# Mutating a nanobody against a HicA family toxin

The target was a bacterial HicA family toxin from a type II toxin-antitoxin system, and the binder was a 124-residue nanobody (VHH).

Target sequence: MRRRHQRTLERMRAVPTPADIRWAEIASLLNALGVVLVERAGSRVQLVKGSDSIVVHKPHPSPETRRETVRDILRFIERIEG

Starting design: EVQLVESGGGLVRAGGSLRLSCAASLRGVSTRNLILGWFRQDPGKEREFVAAIPYITGGTSYPDSVKGRFTISKDNARNAVYLQMNNLKPEDTAVYYCAVLRFDISAGRFVYYWGQGTQVTVSS

This is the structural model for those sequences.
Amino acid sequence: MRRRHQRTLERMRAVPTPADIRWAEIASLLNALGVVLVERAGSRVQLVKGSDSIVVHKPHPSPETRRETVRDILRFIERIEG
Amino acid sequence: EVQLVESGGGLVRAGGSLRLSCAASLRGVSTRNLILGWFRQDPGKEREFVAAIPYITGGTSYPDSVKGRFTISKDNARNAVYLQMNNLKPEDTAVYYCAVLRFDISAGRFVYYWGQGTQVTVSS
Repeated sequence: MRRRHQRTLERMRAVPTPADIRWAEIASLLNALGVVLVERAGSRVQLVKGSDSIVVHKPHPSPETRRETVRDILRFIERIEG
Repeated sequence: EVQLVESGGGLVRAGGSLRLSCAASLRGVSTRNLILGWFRQDPGKEREFVAAIPYITGGTSYPDSVKGRFTISKDNARNAVYLQMNNLKPEDTAVYYCAVLRFDISAGRFVYYWGQGTQVTVSS
């Protein structure tokens, strides 16, 4: 995992959850972890690794990811990395 | 730069098997963040994810609806992608699309490339 991705993960773990993490940073981290991002109708994105899957909304039109979405994705990452 | 041609679709009875093939042309495309996959689509519905395999790492992903019945594989030397479909059910009837998902680091998003599709029909 690259240093950039480690920093993104650390920011996602911060308390309180930051409101300024850009979607592109999270998407880059997920790709590096082997997660498949499947775009769906609307702003929905399905995150898939192995048999695990969640659906989240990517931010629109703002590039910043909502705190609740950051937390949902972090829980997913911890489940696939466990 | 990316061209995808599916083959192997057809009519099969429930419980049967089919193997789909996809010939991919990836000339001039970085494979570092590339994911190969299969999707399927019923008329009037969204394309449904079926299987994926990262080009480099090879770890496979499936939704529950096909897990244990479908197997994605690849031959990087031939740039070929395969989908082995076993124990087929009428609900597997769809047009199946080979896909290449390229992660664009600068834009922070996937760029999707699709084949023309191959029809799979499963009769009871």

All structures and binding outcomes here were predicted by computer, and none was measured. Residues are numbered sequentially along each chain, without an antibody numbering scheme.

The starting design sat across a target helix and the neighbouring strands. From CDR3, binder F103 lay against target A27, S28 and N31 on the helix, while binder F110 and Y112 met the strand around target L37. Binder I35, F39, F49 and A52 together covered a hydrophobic patch formed by target V36, V38 and V48. Binder S61 and Y62 hydrogen-bonded to the backbone of target G50 in a loop, and binder E46 formed a salt bridge with target R40.

Each candidate was made by mutating the incumbent, the best design up to that point, and was compared with it.

1. I35N replaced a CDR1 isoleucine that rested on target V36. Carrying I35N, the binder was predicted to attach less firmly. No reliable pose emerged, but a polar amide was plausibly a poor partner for valine. The starting design remained the incumbent.

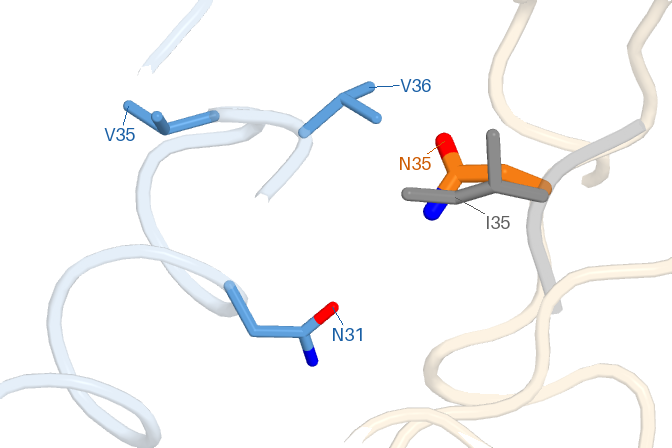
I35N beside target N31, V35 and V36, with the old side chain in gray, the new one in orange and target residues in blue. Throughout, dashed lines are the polar contacts of just the one model drawn; a bond that most other predictions lack is treated as absent in the text.

2. I35T changed the same isoleucine next to target V36. This mutation tended to leave predicted binding alone and was not kept. Threonine only grazed V36, while binder N33 gained a hydrogen bond to target N31 and binder R32 no longer sat close to the like charge of target R2. Threonine is branched like isoleucine and retains a methyl group, which may explain why it fared better than asparagine.

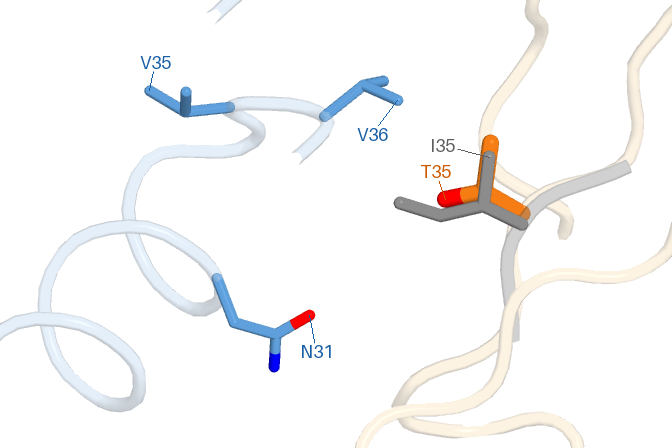
I35T with target N31, V35 and V36.

3. I105L altered a CDR3 residue that lightly brushed target R4. When it was applied, predicted binding went up. Leucine made only a glancing contact with target S28, and binder R32 now leaned against target R2. The different branching may have let the loops settle more favorably, though these contacts offered little explanation. I105L was carried forward.

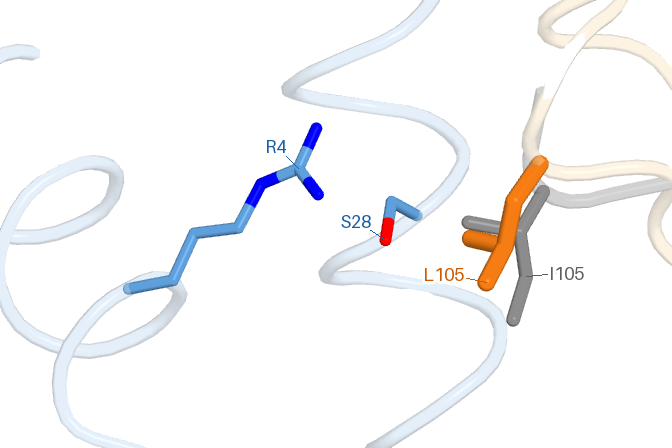
I105L with target R4 and S28.

4. F110W enlarged a CDR3 ring that lay against target N31 and L37. The computed verdict on binding: greatly worsened. The candidate could not be placed with confidence and was dropped. The larger indole may have been hard to accommodate in CDR3 as that loop then stood.

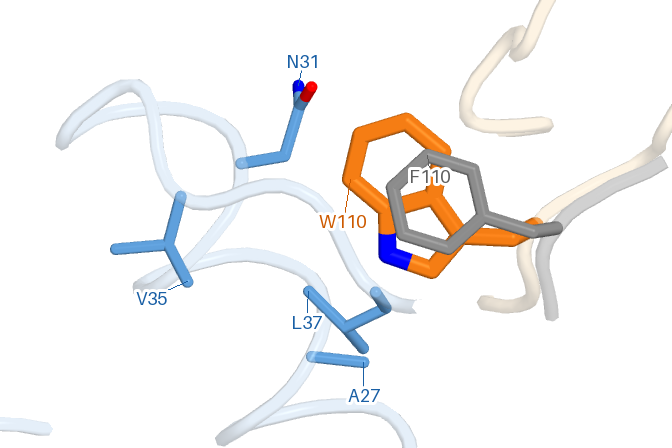
F110W with target A27, N31, V35 and L37.

5. R102Q removed the charge from a CDR3 arginine that had no consistent target contact. The result was predicted to be a poorer binder than the incumbent and was set aside. It gave no dependable pose, and direct contacts did not explain the loss.

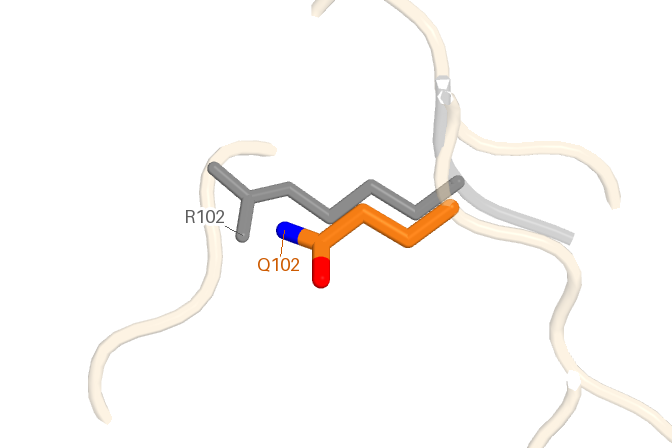
R102Q, with no target residue near enough to be drawn.

6. G108D put an acidic side chain on a CDR3 glycine that scarcely reached target A24. Modelled binding under G108D was improved. The aspartate formed a salt bridge with target R4, and binder F103 gained a backbone hydrogen bond to target N31. Pairing opposite charges probably helped anchor CDR3, and replacing a flexible glycine may also have steadied it. G108D joined I105L in the incumbent.

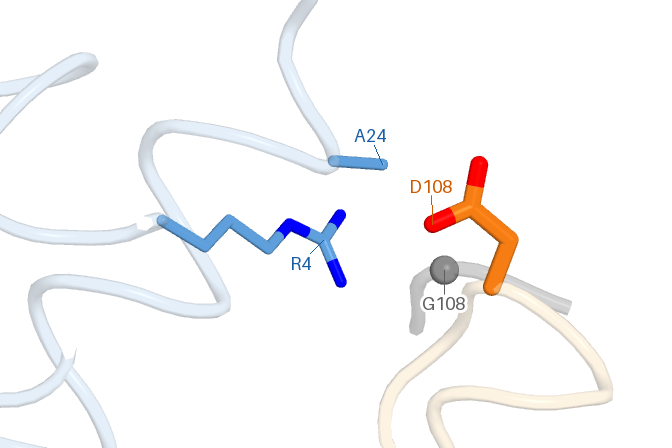
G108D with target R4 and A24.

7. I35P came with the reversion L105I. Binder I35 now rested on target G34, and binder L105 skimmed target R2, R4 and S28. Carrying both mutations, the binder was expected to attach far less firmly, and neither was kept. No trustworthy pose was found. Proline may have distorted the end of CDR1 while the reversion undid an earlier gain, but their effects could not be separated.

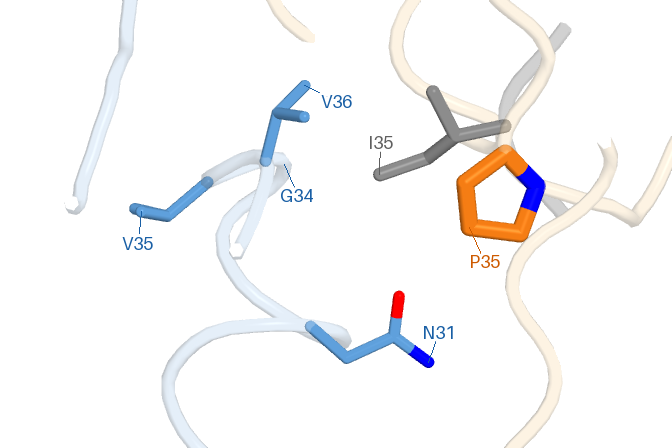
I35P with target N31, G34, V35 and V36.

8. S61R replaced a CDR2 serine that nestled against target K49 and G50 and hydrogen-bonded to the G50 backbone. This mutation tended to worsen predicted binding sharply and was discarded. The pose was uncertain, but a long, positive side chain would probably crowd this close approach, forfeit the serine's hydrogen bond and face the like charge of target K49.

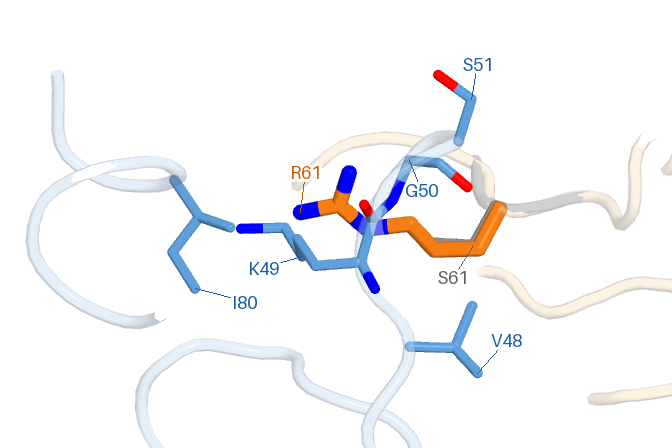
S61R laid onto the earlier design's pose, with target V48, K49, G50, S51 and I80.

9. P54V in CDR2 was paired with F110S in CDR3. The proline had marginal contact with target G34, and the phenylalanine pressed against target N31 and L37. When both were applied, computed binding went far down, so the incumbent stood. Valine still only grazed G34. Serine lay against target E39 and made a backbone hydrogen bond to it, while binder D108 gained contact with target A24. Losing the aromatic cover over L37 was a plausible cost, although P54V could have contributed.

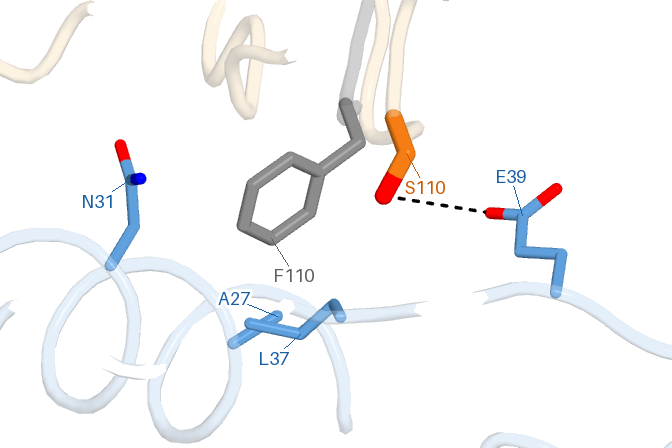
F110S with target A27, N31, L37 and E39.

10. I35N and R102T changed the isoleucine resting on target G34 and the arginine that now brushed target N31. The predicted verdict on binding: much worsened. No reliable pose was obtained, and the pair was dropped. I35N had already been unfavorable alone in the starting design, but the share due to R102T was unknown.

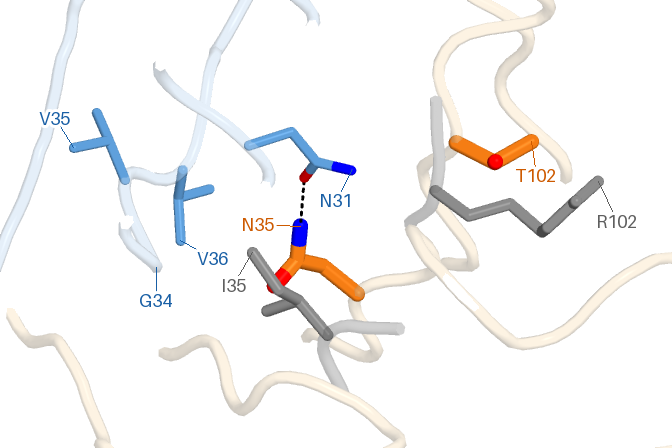
I35N and R102T with target N31, G34, V35 and V36.

11. F103P replaced the CDR3 residue that spanned target A24, A27, S28 and N31 and made a backbone hydrogen bond to N31. This candidate was modelled as a far poorer binder than the incumbent and was not retained. Its placement was unresolved. Proline lacks both a broad aromatic face and a backbone NH, so it probably disturbed the packing and shape of the loop together.

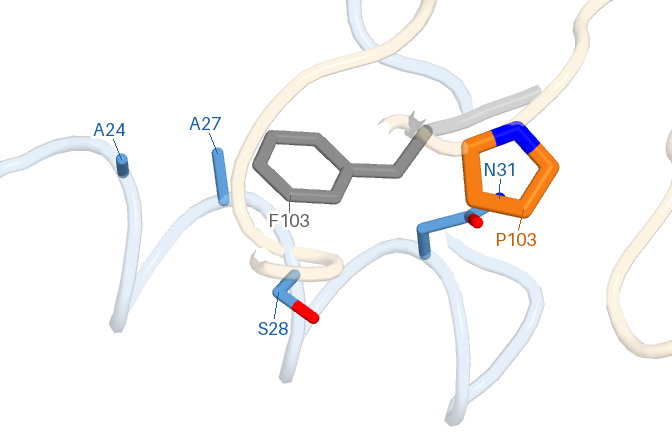
F103P laid onto the earlier design's pose, with target A24, A27, S28 and N31.

12. D108G and Y112P both fell in CDR3. The aspartate had paired with target R4, while the tyrosine lay along target L37 and E39 and hydrogen-bonded to the L37 backbone. Predicted binding under the pair was severely impaired, leaving the incumbent in place. There was no convincing pose. The loop may have lost two anchors at once, with neither mutation clearly responsible alone.

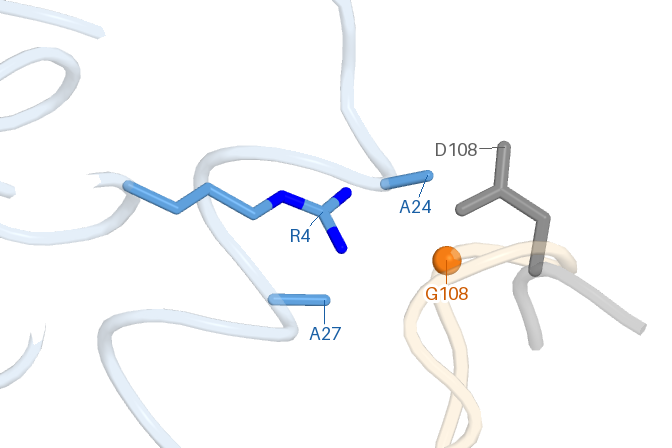
D108G laid onto the earlier design's pose, with target R4, A24 and A27.

13. R32Y replaced a CDR1 arginine that lay against target R2 despite their shared positive charge. Carrying R32Y, the binder was predicted to attach about as firmly as before, and the mutation was not adopted. Tyrosine rested on R2 and hydrogen-bonded to it, but binder N33 lost its contact with target A32. The gain and loss may have cancelled.

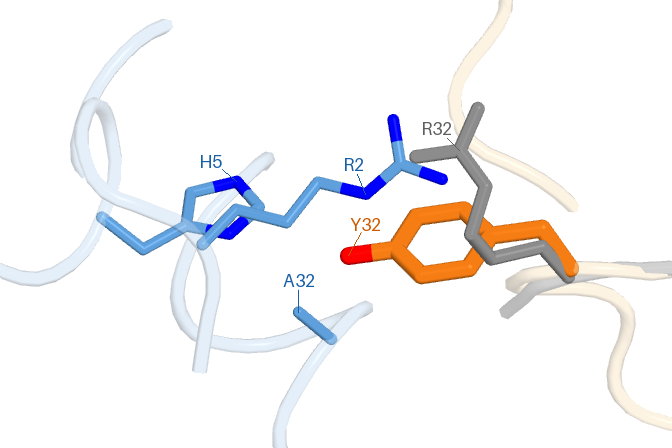
R32Y with target R2, H5 and A32.

14. R102Q and F110W were made together, changing the arginine that brushed target N31 and the ring that covered target N31 and L37. The combination tended to improve predicted binding, and both entered the incumbent. Glutamine and tryptophan touched the same residues as their predecessors, so the contacts did not explain the gain. Each mutation had been unfavorable alone, but that was before G108D. The two may have accommodated each other, or the salt bridge from binder D108 may have changed what CDR3 could accept.

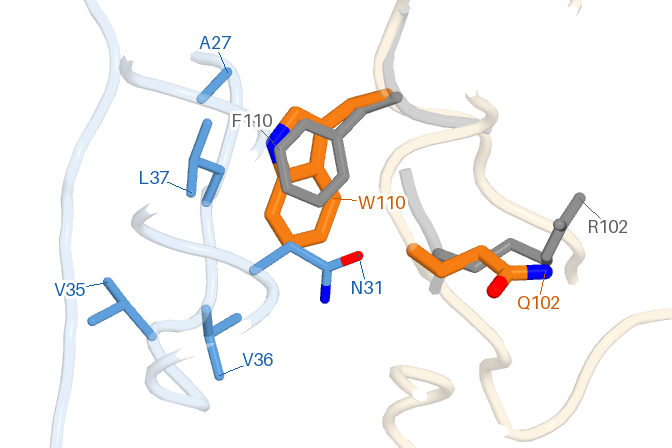
F110W and R102Q with target A27, N31, V35, V36 and L37.

15. N33F replaced a CDR1 asparagine that sat against target N31 and A32, with a backbone hydrogen bond to N31. When it was applied, expected binding fell steeply, and the candidate was dropped. It had no well-defined pose. A bulky, nonpolar ring may not have fitted where the small amide approached the helix.

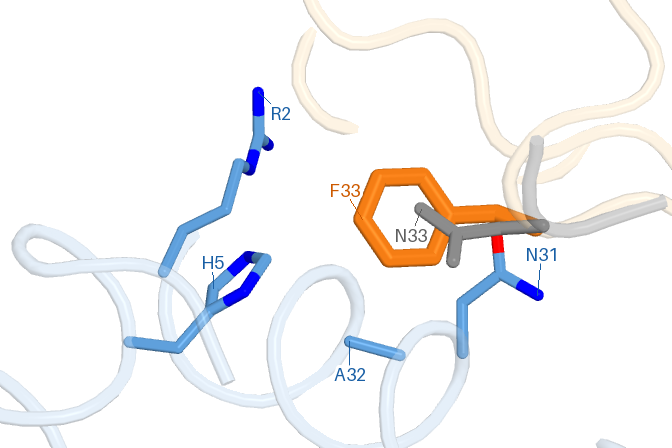
N33F laid onto the earlier design's pose, with target R2, H5, N31 and A32.

16. S61G and F103M changed the serine at target K49 and G50 and the ring across target A24, A27, S28 and N31. The modelled verdict on binding: greatly worsened. The complex was uncertain, and neither mutation was kept. Glycine has no hydroxyl to offer the G50 backbone, and flexible methionine lacks a flat face for the helix, so either or both could have mattered.

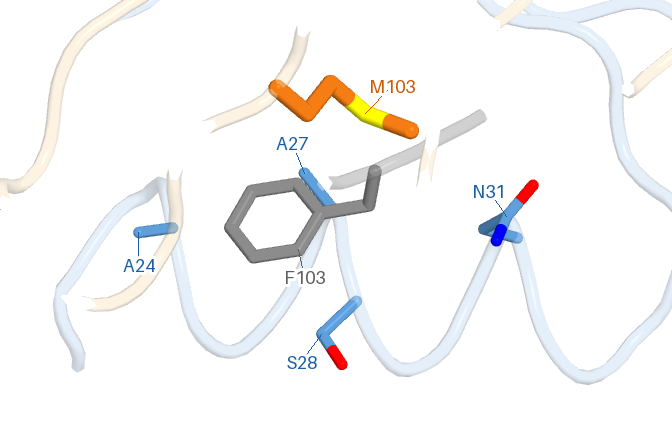
F103M with target A24, A27, S28 and N31.

17. Y112I replaced the CDR3 tyrosine that hydrogen-bonded to the backbone of target L37 and leaned on target E39. The candidate was predicted to be a much poorer binder than the incumbent and was set aside. No secure pose emerged. Isoleucine is shorter and has no hydroxyl, suggesting that hydrophobic bulk alone could not serve at this strand.

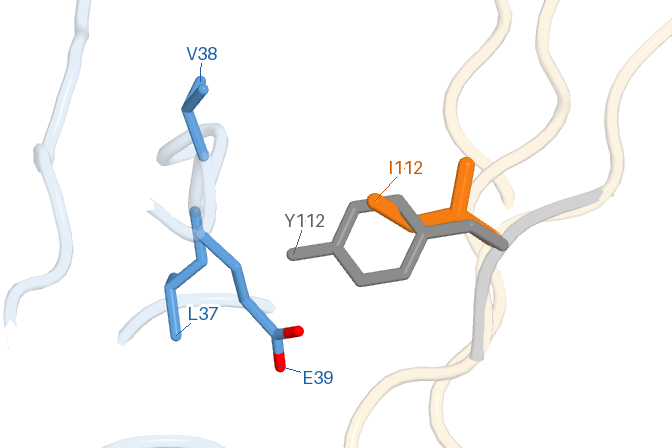
Y112I laid onto the earlier design's pose, with target L37, V38 and E39.

18. T60S removed a methyl group from a CDR2 threonine that only just reached target G50. Computed binding under T60S was heavily impaired, and threonine stayed. The candidate lacked a reliable pose, and so slight a contact did not explain the loss. Threonine favors extended backbones and may have helped position binder S61 and Y62.

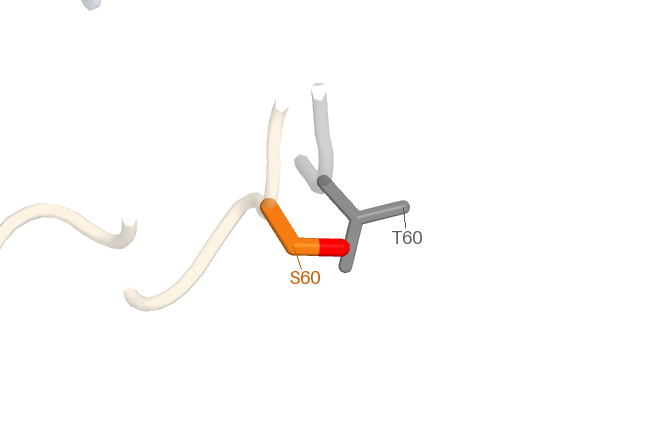
T60S, with no target residue near enough to be drawn.

19. R32E reversed the charge of the CDR1 arginine near target R2. Carrying R32E, the binder was predicted to attach more firmly, and this candidate became the incumbent. Glutamate made no persistent target contact, while binder W110 gained a hydrogen bond to the backbone of target A27. Since neutral tyrosine had brought no net gain here, a negative charge near this basic part of the target may have helped beyond simply removing repulsion.

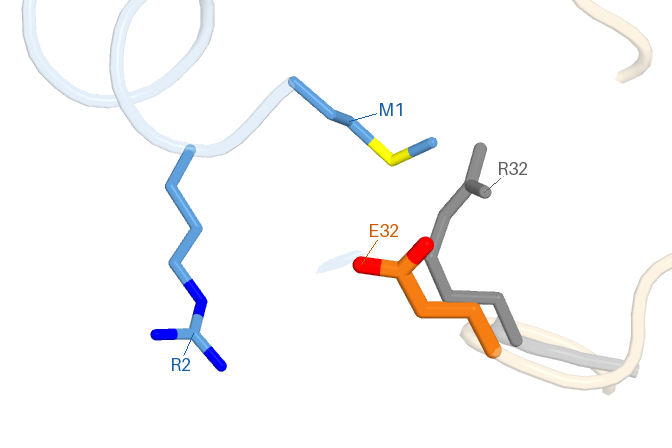
R32E with target M1 and R2.

The best design overall was candidate 19, carrying R32E, R102Q, I105L, G108D and F110W. It was predicted to bind far better than the starting design, and its interface was modelled with confidence.

Final design: EVQLVESGGGLVRAGGSLRLSCAASLRGVSTENLILGWFRQDPGKEREFVAAIPYITGGTSYPDSVKGRFTISKDNARNAVYLQMNNLKPEDTAVYYCAVLQFDLSADRWVYYWGQGTQVTVSS

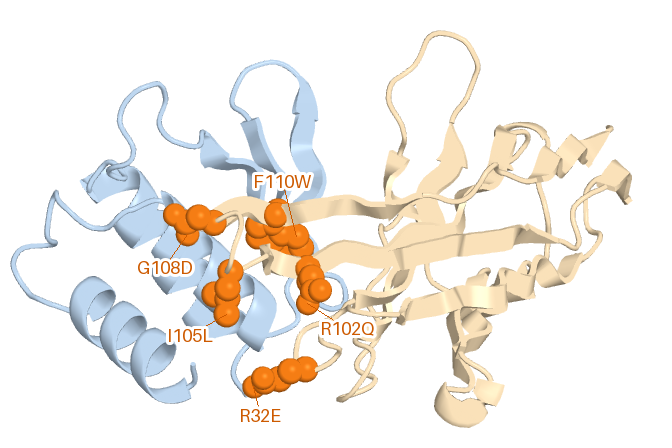
The whole final complex, with the target in pale blue, the binder in pale orange and side chains that differ from the start as orange spheres.

The predictions favored a binder that met the target's helix and adjacent strand with aromatic CDR3 side chains: F103 across the helix, W110 between target A27, N31 and L37, and Y112 hydrogen-bonded to the L37 backbone. Tryptophan was favored only in a design that also had Q102 and D108. Hydrophobic binder residues I35, F39 and F49 covered the target's valine patch, with threonine tolerated at 35. Small polar residues suited the close approaches, namely binder N33 at target N31 and binder S61 at target G50, beside the backbone bond from binder Y62. Acidic residues at binder 32 and 108 suited the basic region around target R2 and R4, and leucine was preferred to isoleucine at binder 105.

The predictions argued against bulky replacements at binder 33 or 61, asparagine at 35, prolines at contact positions and loss of the CDR3 aromatic rings, although some of that evidence came from paired mutations. They also favored keeping binder T60, even though it hardly touched the target.